# Designing a small protein binder for thioredoxin

The target is a bacterial thioredoxin.

Target sequence: MALEVTDASFASDIIESGKPAMVDFWAVWCGPCRMVGPVVEELATEYQGKAVIGKVDVDTNQEVAAKYGIRNIPTILFFKDGEVVDKVVGVVPKEQLVEKLNAIL

Starting minibinder: SMFNFLHSVIFRFLKKEGIDVPEKVLYEVMEKFRFSLFLMQQAGEPKDFIYRTFFQLVYRRLAKKLGLKPLTKELTEKFMKFQRKQ

Here is the predicted structure of the unmutated complex.
Amino acid sequence: MALEVTDASFASDIIESGKPAMVDFWAVWCGPCRMVGPVVEELATEYQGKAVIGKVDVDTNQEVAAKYGIRNIPTILFFKDGEVVDKVVGVVPKEQLVEKLNAIL
Amino acid sequence: SMFNFLHSVIFRFLKKEGIDVPEKVLYEVMEKFRFSLFLMQQAGEPKDFIYRTFFQLVYRRLAKKLGLKPLTKELTEKFMKFQRKQ
């Protein structure tokens, strides 16, 4: 299952994890976000132990969303060594996310 | 601004419904959703959708914070009717 990440846990869950990460920024009211969510859950299972696959609800975690300049949702950020190294805005095929994840392993 | 309009109209609506929320507490709760409001506007959502969704986000948080009655469809529709007259 994708890790529920909050303003309070972001540093320990993502930045300090020692692993590359993919983080999905979403909200309940966001129609396109509901298309991305199942794909993110699949990747969480497939990359268990290899990468941290997380999700951030922007309605309740606005500090992290603001820190990373989220201006649209869904947005997926890719982290390596505690830094953002790639970004996807909107709905994209699972294969594109896989390609980007493999590039940061 | 849309935030200021929503603050005024939600405060007046809650008062009309007999739901006692201090104006300062409403403002503080609304501040927690200012970014959500921004994102809905960026997505190009219609104003009715934004007003409805923002009201629901704010009311649910107020209800949790102050022990108010749970949000109902009826209360949401009353709010939508009220704000349209403003």
């Amino acid at each position: 299952m994708a890790l529920e990440v909050t303003d309070a846990s972001f540093a320990s869950d993502i930045i300090e994890s020692g692993k590359p990460a993919m983080v999905d920024f979403w909200a309940v009211w966001c129609g396109p976000c509901r298309m991305v969510g199942p794909v993110v859950e699949e990747l969480a299972t497939e990359y268990q132990g290899k990468a941290v696959i997380g999700k951030v609800d922007v309605d309740t975690n606005q500090e992290v969303a603001a820190k990373y300049g989220i201006r649209n949702i869904p947005t997926i950020l890719f982290f390596k060594d505690g830094e953002v190294v790639d970004k996807v805005v909107g709905v994209v095929p699972k294969e594109q996310l896989v390609e980007k994840l493999n590039a940061i392993l | 601004s849309m935030f200021n309009f929503l603050h005024s109209v939600i405060f007046r609506f809650l008062k009309k419904e007999g739901i006692d929320v201090p104006e300062k507490v409403l403002y503080e709760v609304m501040e927690k959703f200012r970014f959500s409001l921004f994102l809905m506007q960026q997505a190009g959502e219609p104003k009715d959708f934004i007003y409805r969704t923002f009201f629901q986000l704010v009311y649910r948080r107020l209800a949790k914070k102050l022990g108010l009655k749970p949000l109902t469809k009826e209360l949401t529709e009353k709010f939508m009717k009220f704000q349209r007259k403003q």

Every structure and binding outcome here comes from prediction rather than measurement.

## Where the binder's second and third helices meet the target

Trial 1. What does Ser36Glu/Thr53Leu do to the starting design?

Result: Predicted affinity decreases sharply, and the binder cannot be placed reliably. Ser36, on its second helix, had hydrogen bonded to target Asp59, while Thr53, on the third, lay against target Trp29. Glutamate probably repels the aspartate, though leucine may contribute to the loss.

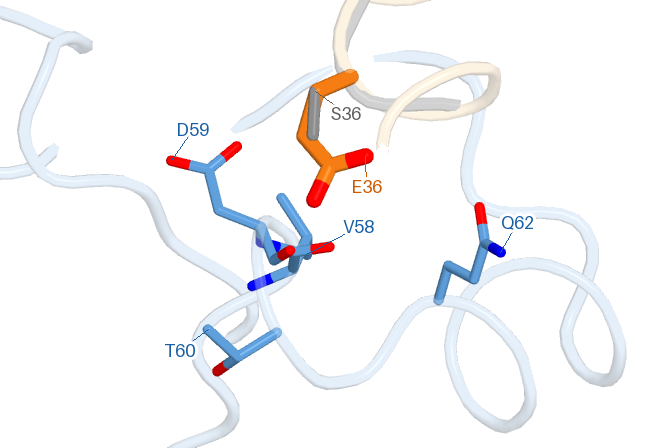
Ser36Glu overlaid on the earlier pose near target Asp59 and Gln62, with the old side chain gray, the new one orange and target residues blue. Only one of the repeated predictions is pictured each time, with dashes for its possible hydrogen bonds; some don't hold up in repeat predictions, and the text doesn't count them.

Trial 2. How does the starting design respond to Glu17Gln/Thr53Ile?

Result: Predicted affinity increases, and both changes are kept. First-helix position 17 makes no lasting contact with either residue. Ile53 still rests on target Trp29, and replacing threonine's hydroxyl with hydrocarbon plausibly suits that aromatic ring, although the change is not tested alone.

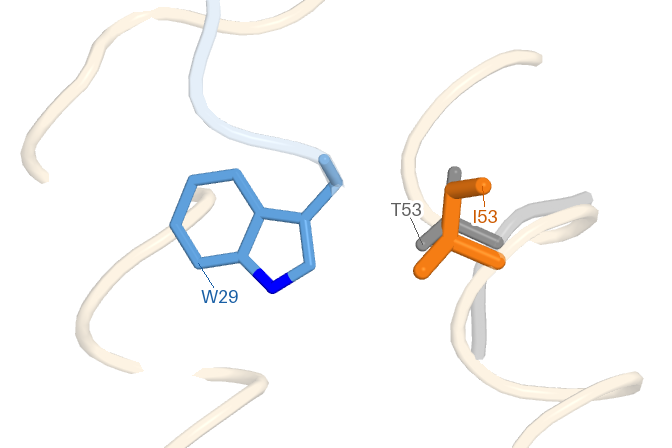
Thr53Ile beside target Trp29.

Trial 3. What follows from Leu39Val/Gln42Glu in the best design so far?

Result: Predicted affinity is much lower, with no dependable bound structure. Second-helix Leu39 had nestled against target Trp29, Val58 and Arg71, and Gln42 had grazed Arg71 and Asn72. Valine may be too short to span that surface, and any attraction between glutamate and arginine fails to compensate.

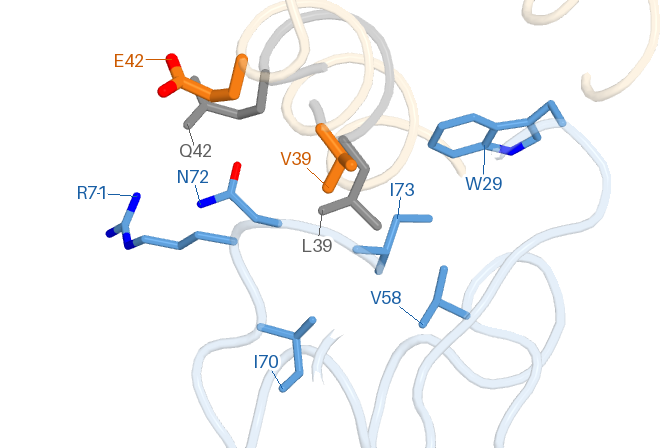
Leu39Val/Gln42Glu among target Trp29, Val58, Arg71 and Asn72.

Trial 4. How does Ile53Asn/Leu57Arg fare on the third helix?

Result: Predicted affinity decreases steeply, and the binder's placement becomes uncertain. Ile53 had covered target Trp29, and Leu57 had leaned on target Asp59. Arginine could in principle pair with aspartate, but making both positions polar probably sacrifices too much hydrophobic packing.

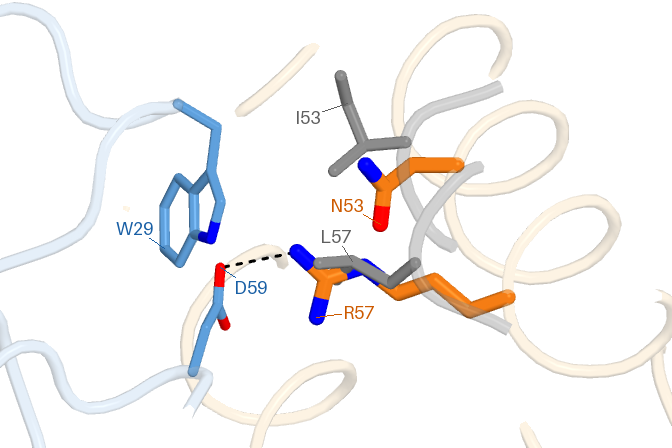
Ile53Asn/Leu57Arg with target Trp29 and Asp59.

Trial 5. What happens with Leu39Phe/Gln42Asn?

Result: Predicted affinity is far lower, and no convincing complex forms. A rigid ring may fit poorly where leucine met target Trp29, Val58 and Arg71. Shortening Gln42 could also matter, though its contact with the target was faint.

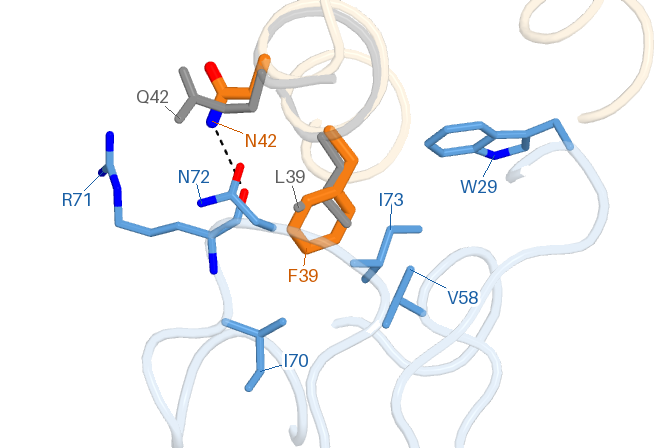
Leu39Phe/Gln42Asn near target Trp29, Val58, Arg71 and Asn72.

Trial 6. What is the effect of Phe33Lys/Ser36Phe on the second helix?

Result: Predicted affinity decreases greatly, leaving the binding mode unresolved. Phe33 had only brushed target Asp59 and Gln62. Phenylalanine at 36 cannot make serine's side-chain hydrogen bond to Asp59 and may crowd the site, whatever lysine offers nearby.

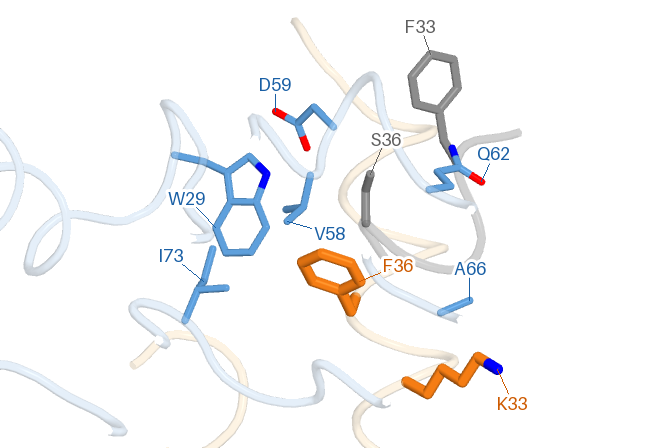
Phe33Lys/Ser36Phe beside target Val58, Asp59 and Gln62.

## The rim of the site and the surface around target Gln62

Trial 7. How does Arg34Tyr/Glu45Arg compare with the best design so far?

Result: Predicted affinity is much lower, and the model finds no trustworthy arrangement. Second-helix Arg34 had skimmed target Gln62, and Glu45, in a binder loop, had skimmed target Trp29. Such light contacts do not explain the size of the loss.

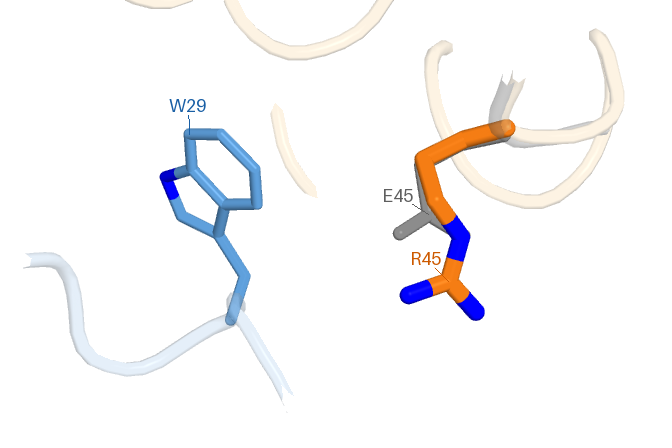
Glu45Arg near target Trp29.

Trial 8. What comes of Ser36Leu/Gln42Trp?

Result: A large decrease in predicted affinity comes with an uncertain pose. Leucine lacks the hydroxyl that serine offered target Asp59, and tryptophan adds bulk where glutamine just reached target Arg71 and Asn72. Either could upset the fit.

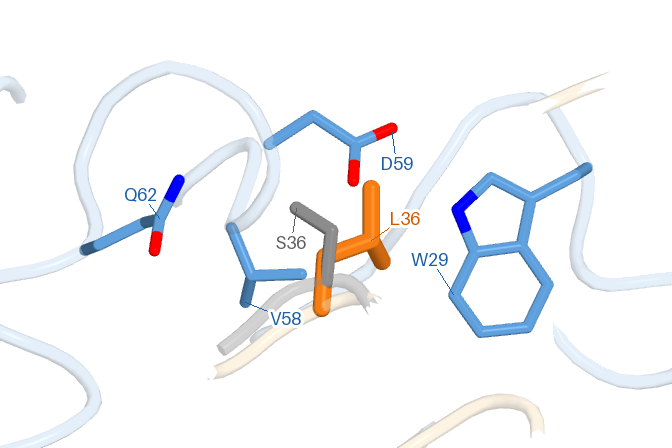
Ser36Leu overlaid on the earlier pose near target Val58, Asp59 and Gln62.

Trial 9. Where does Phe35Ser/Phe49Trp take the design?

Result: Predicted affinity decreases sharply, and no clear docking emerges. Second-helix Phe35 had lain across target Gln62, Ala65, Ala66 and Ile70, with a backbone hydrogen bond to Gln62. Serine probably leaves this largely nonpolar patch uncovered. Tryptophan also enlarges third-helix position 49, which had pressed against target Trp29.

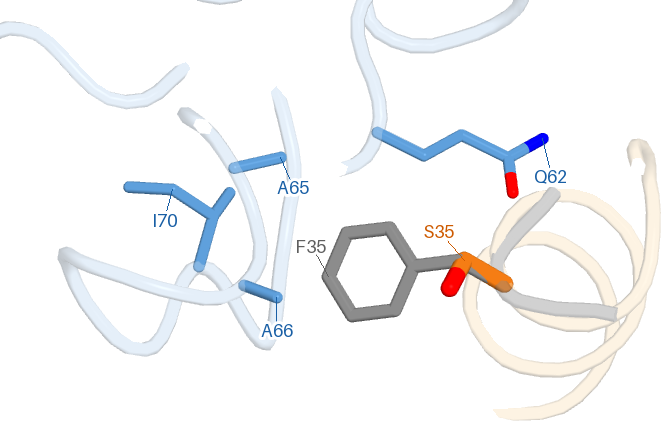
Phe35Ser facing target Gln62, Ala65, Ala66 and Ile70.

Trial 10. What does Phe35Leu/Gln56Glu bring?

Result: Predicted affinity increases greatly, and both changes carry forward. Leu35 keeps the backbone bond to target Gln62 and lies against Gln62 and Ala65, giving up Ala66 and Ile70. Third-helix position 56 stays clear of the target. Leucine may seat more comfortably than the ring, but the added charge could also contribute.

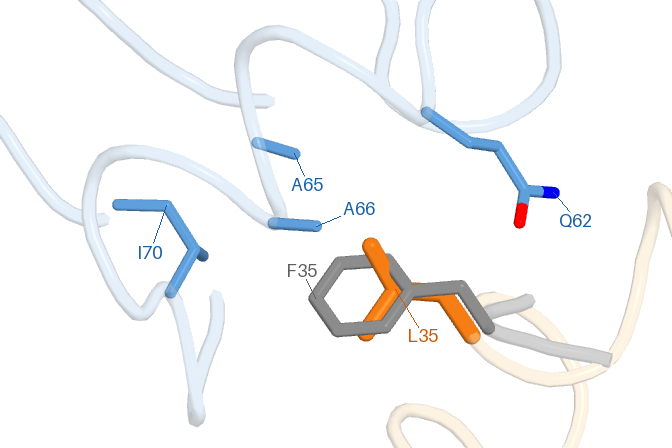
Phe35Leu with target Gln62, Ala65, Ala66 and Ile70.

Trial 11. What happens when Phe33Leu/Thr72Ser is added?

Result: Predicted affinity is higher, making this the new best design so far. Leu33 only brushes target Asp59 and Gln62, as phenylalanine did, and binder loop position 72 makes no lasting contact. Elsewhere, binder Arg61 gains a hydrogen bond to the backbone of Asp59, while binder Lys32 loses its backbone bond to Gln62. The benefit may come indirectly from a small shift in seating.

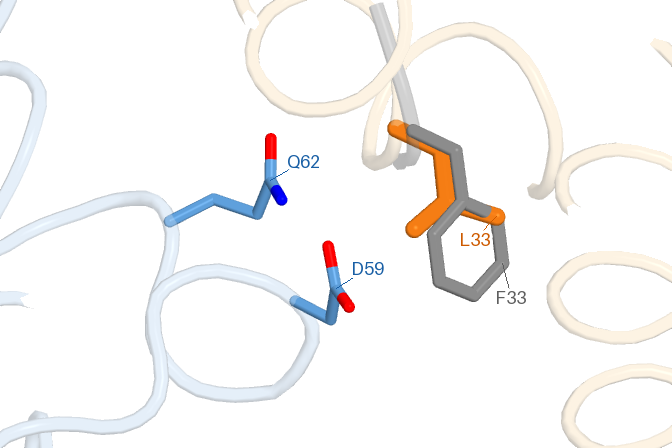
Phe33Leu near target Asp59 and Gln62.

## The stretch from target Trp29 to Arg71

Trial 12. How does the design take Ser36Asn/Met40Asn?

Result: Predicted affinity is far lower, with no reliable bound pose. Ser36 by now hydrogen bonds to both target Asp59 and Gln62, and second-helix Met40 rests on target Trp29. Asparagine can form hydrogen bonds but may be too large at 36, and at 40 it is probably a poor cover for tryptophan.

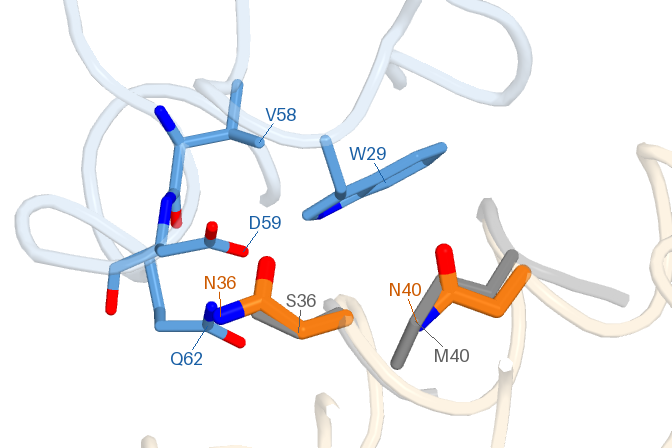
Ser36Asn/Met40Asn overlaid on the earlier pose near target Trp29, Asp59 and Gln62.

Trial 13. What do we get from Phe38Met/Leu57Ile?

Result: Predicted affinity decreases substantially. Second-helix position 38 still meets target Arg71, position 57 still meets target Asp59, and binder Leu33 now settles against target Gln62. The contacts alone do not explain the loss. Methionine may lack a useful flat face for arginine, or isoleucine's branching may suit the helix less well.

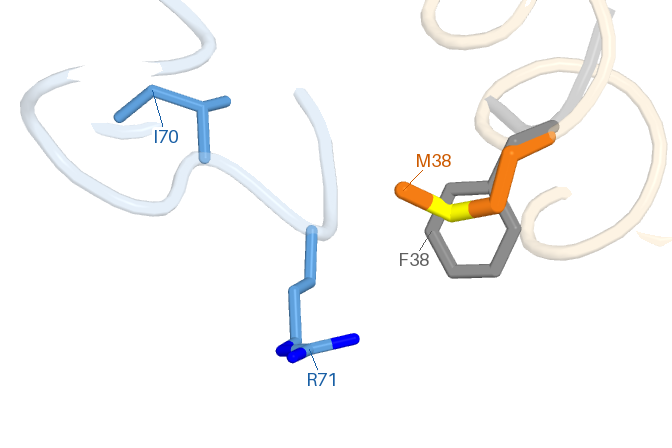
Phe38Met beside target Ile70 and Arg71.

Trial 14. What is the outcome of Leu35Tyr/Ser36His?

Result: Predicted affinity is much lower, and the complex is poorly defined. Leu35 had touched target Ala65 and bonded through its backbone to Gln62, while Ser36 bonded to Asp59 and Gln62. Two adjacent rings may crowd this spot, with histidine unable to reproduce serine's geometry.

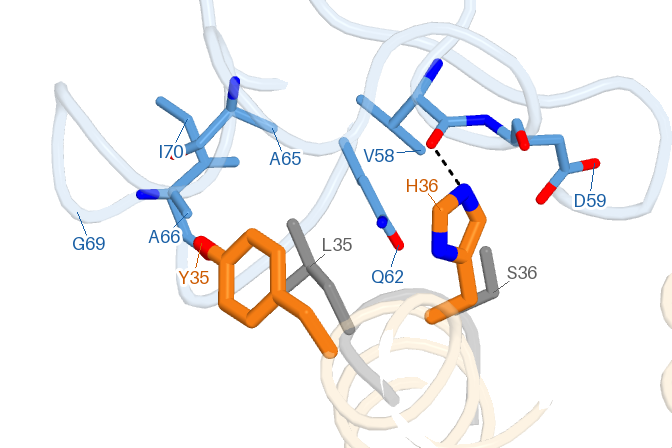
Leu35Tyr/Ser36His near target Asp59, Gln62 and Ala65.

Trial 15. How does Phe49Asp/Leu57Thr play out?

Result: There is a steep decrease in predicted affinity. Position 49 loses its hold on target Trp29, and position 57 loses its hold on target Asp59. The shorter, more polar side chains apparently fail to reach their partners, and a new contact between binder Leu35 and target Ala66 does not make up for them.

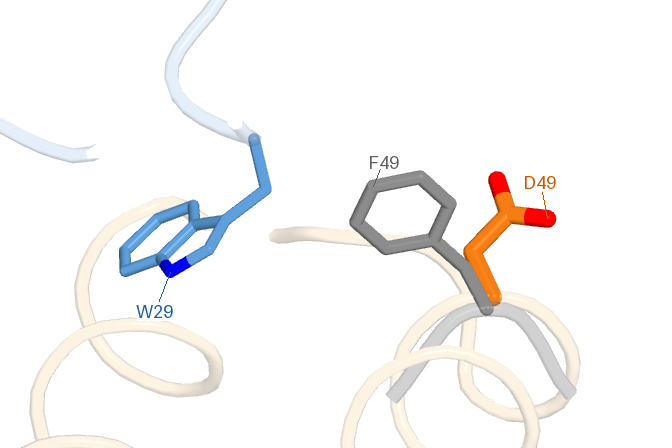
Phe49Asp near target Trp29.

Trial 16. What difference does Leu35Val/Phe38Tyr make?

Result: Predicted affinity is lower. Val35 retains the backbone bond to target Gln62 but lies against that residue instead of Ala65, perhaps because it is shorter. Tyr38 meets target Arg71 as phenylalanine did. Either change could carry the cost.

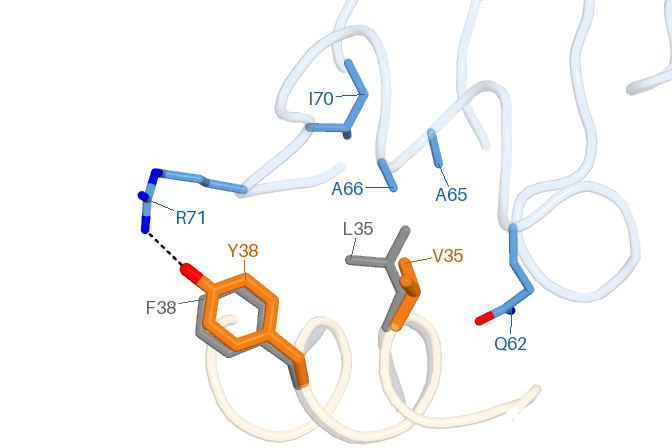
Leu35Val/Phe38Tyr with target Gln62, Ala65 and Arg71.

Trial 17. How does Lys32His/Met40Leu compare?

Result: Predicted affinity is essentially unchanged, and the changes are not kept. Second-helix His32 grazes target Gln62 as lysine did, and Leu40 takes over methionine's contact with target Trp29. Position 40 seems to accept either of these similarly sized hydrophobic side chains.

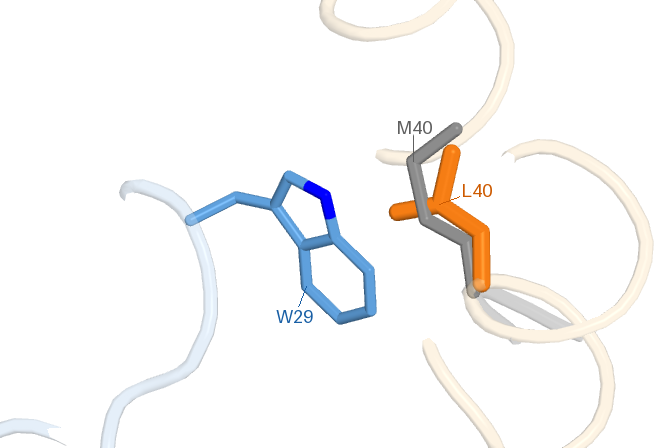
Met40Leu beside target Trp29.

Trial 18. What follows from Leu33His/Leu39Phe?

Result: Predicted affinity decreases greatly. His33 gains a hydrogen bond to the backbone of target Asp59, while binder Arg61 loses its own. Phe39 keeps target Trp29, Val58 and Arg71 but trades Asn72 for Ile70. Binder Lys32 regains its backbone bond to target Gln62, yet Ser36 loses its bond there and Leu35 leaves target Ala65. The larger ring may be shifting the helix, consistent with the loss in trial 5.

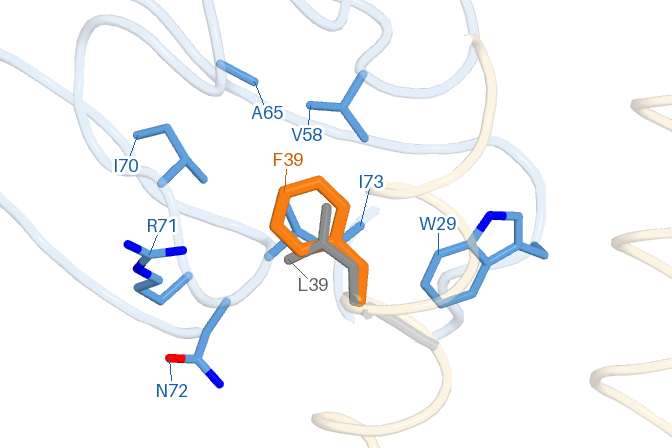
Leu39Phe among target Trp29, Val58, Ile70, Arg71 and Asn72.

Trial 19. And what about Leu33His/Phe38Tyr?

Result: Predicted affinity decreases. His33 now hydrogen bonds to target Gln62, Tyr38 stays against target Arg71, and binder Arg61 again loses its bond to the Asp59 backbone. Both His33 variants lose that bond, suggesting that histidine disturbs it. Tyr38 also appeared in the decrease of trial 16, so neither change can be singled out.

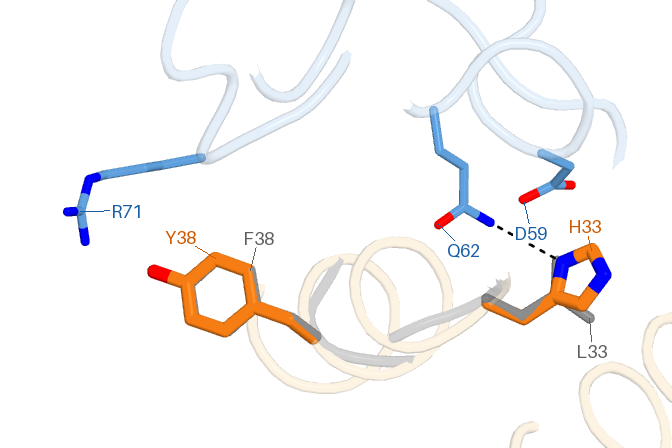
Leu33His/Phe38Tyr with target Asp59, Gln62 and Arg71.

## The whole interface

The best design overall comes from trial 11 and carries Glu17Gln/Phe33Leu/Phe35Leu/Thr53Ile/Gln56Glu/Thr72Ser. Its predicted affinity is far higher than that of the starting design, and its interface is modelled with confidence.

Final sequence: SMFNFLHSVIFRFLKKQGIDVPEKVLYEVMEKLRLSLFLMQQAGEPKDFIYRIFFELVYRRLAKKLGLKPLSKELTEKFMKFQRKQ

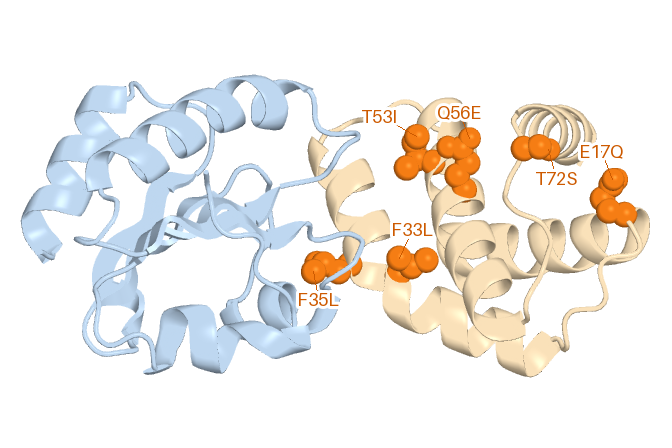
The final complex, with the target pale blue, the binder pale orange and side chains that differ from the start as orange spheres.

Because changes came in pairs, the preferences at individual positions are inferences. The predictions favor a hydrophobic cover for target Trp29, built from binder Leu39, methionine or leucine at 40, Phe49 and Ile53. Leu39 also reaches target Val58, Arg71 and Asn72, and neither valine nor phenylalanine fared well in its place. Beside it, phenylalanine at 38 is the favored partner for Arg71.

Around target Asp59 and Gln62, the predictions favor a small hydrogen-bonding side chain at binder position 36, where every variant that replaced serine fared much worse. They favor leucine at 35, against target Ala65 with its backbone bonded to Gln62, and leucine at 33 on the rim. Binder Leu57 lies against Asp59, and Arg61 bonds to that residue's backbone.

The predictions argue against bulk or negative charge at 36, short polar side chains facing Trp29, and replacing Leu57, even with isoleucine. An extra hydrogen bond or contact is no guarantee of higher predicted affinity, especially when existing ones are lost with it.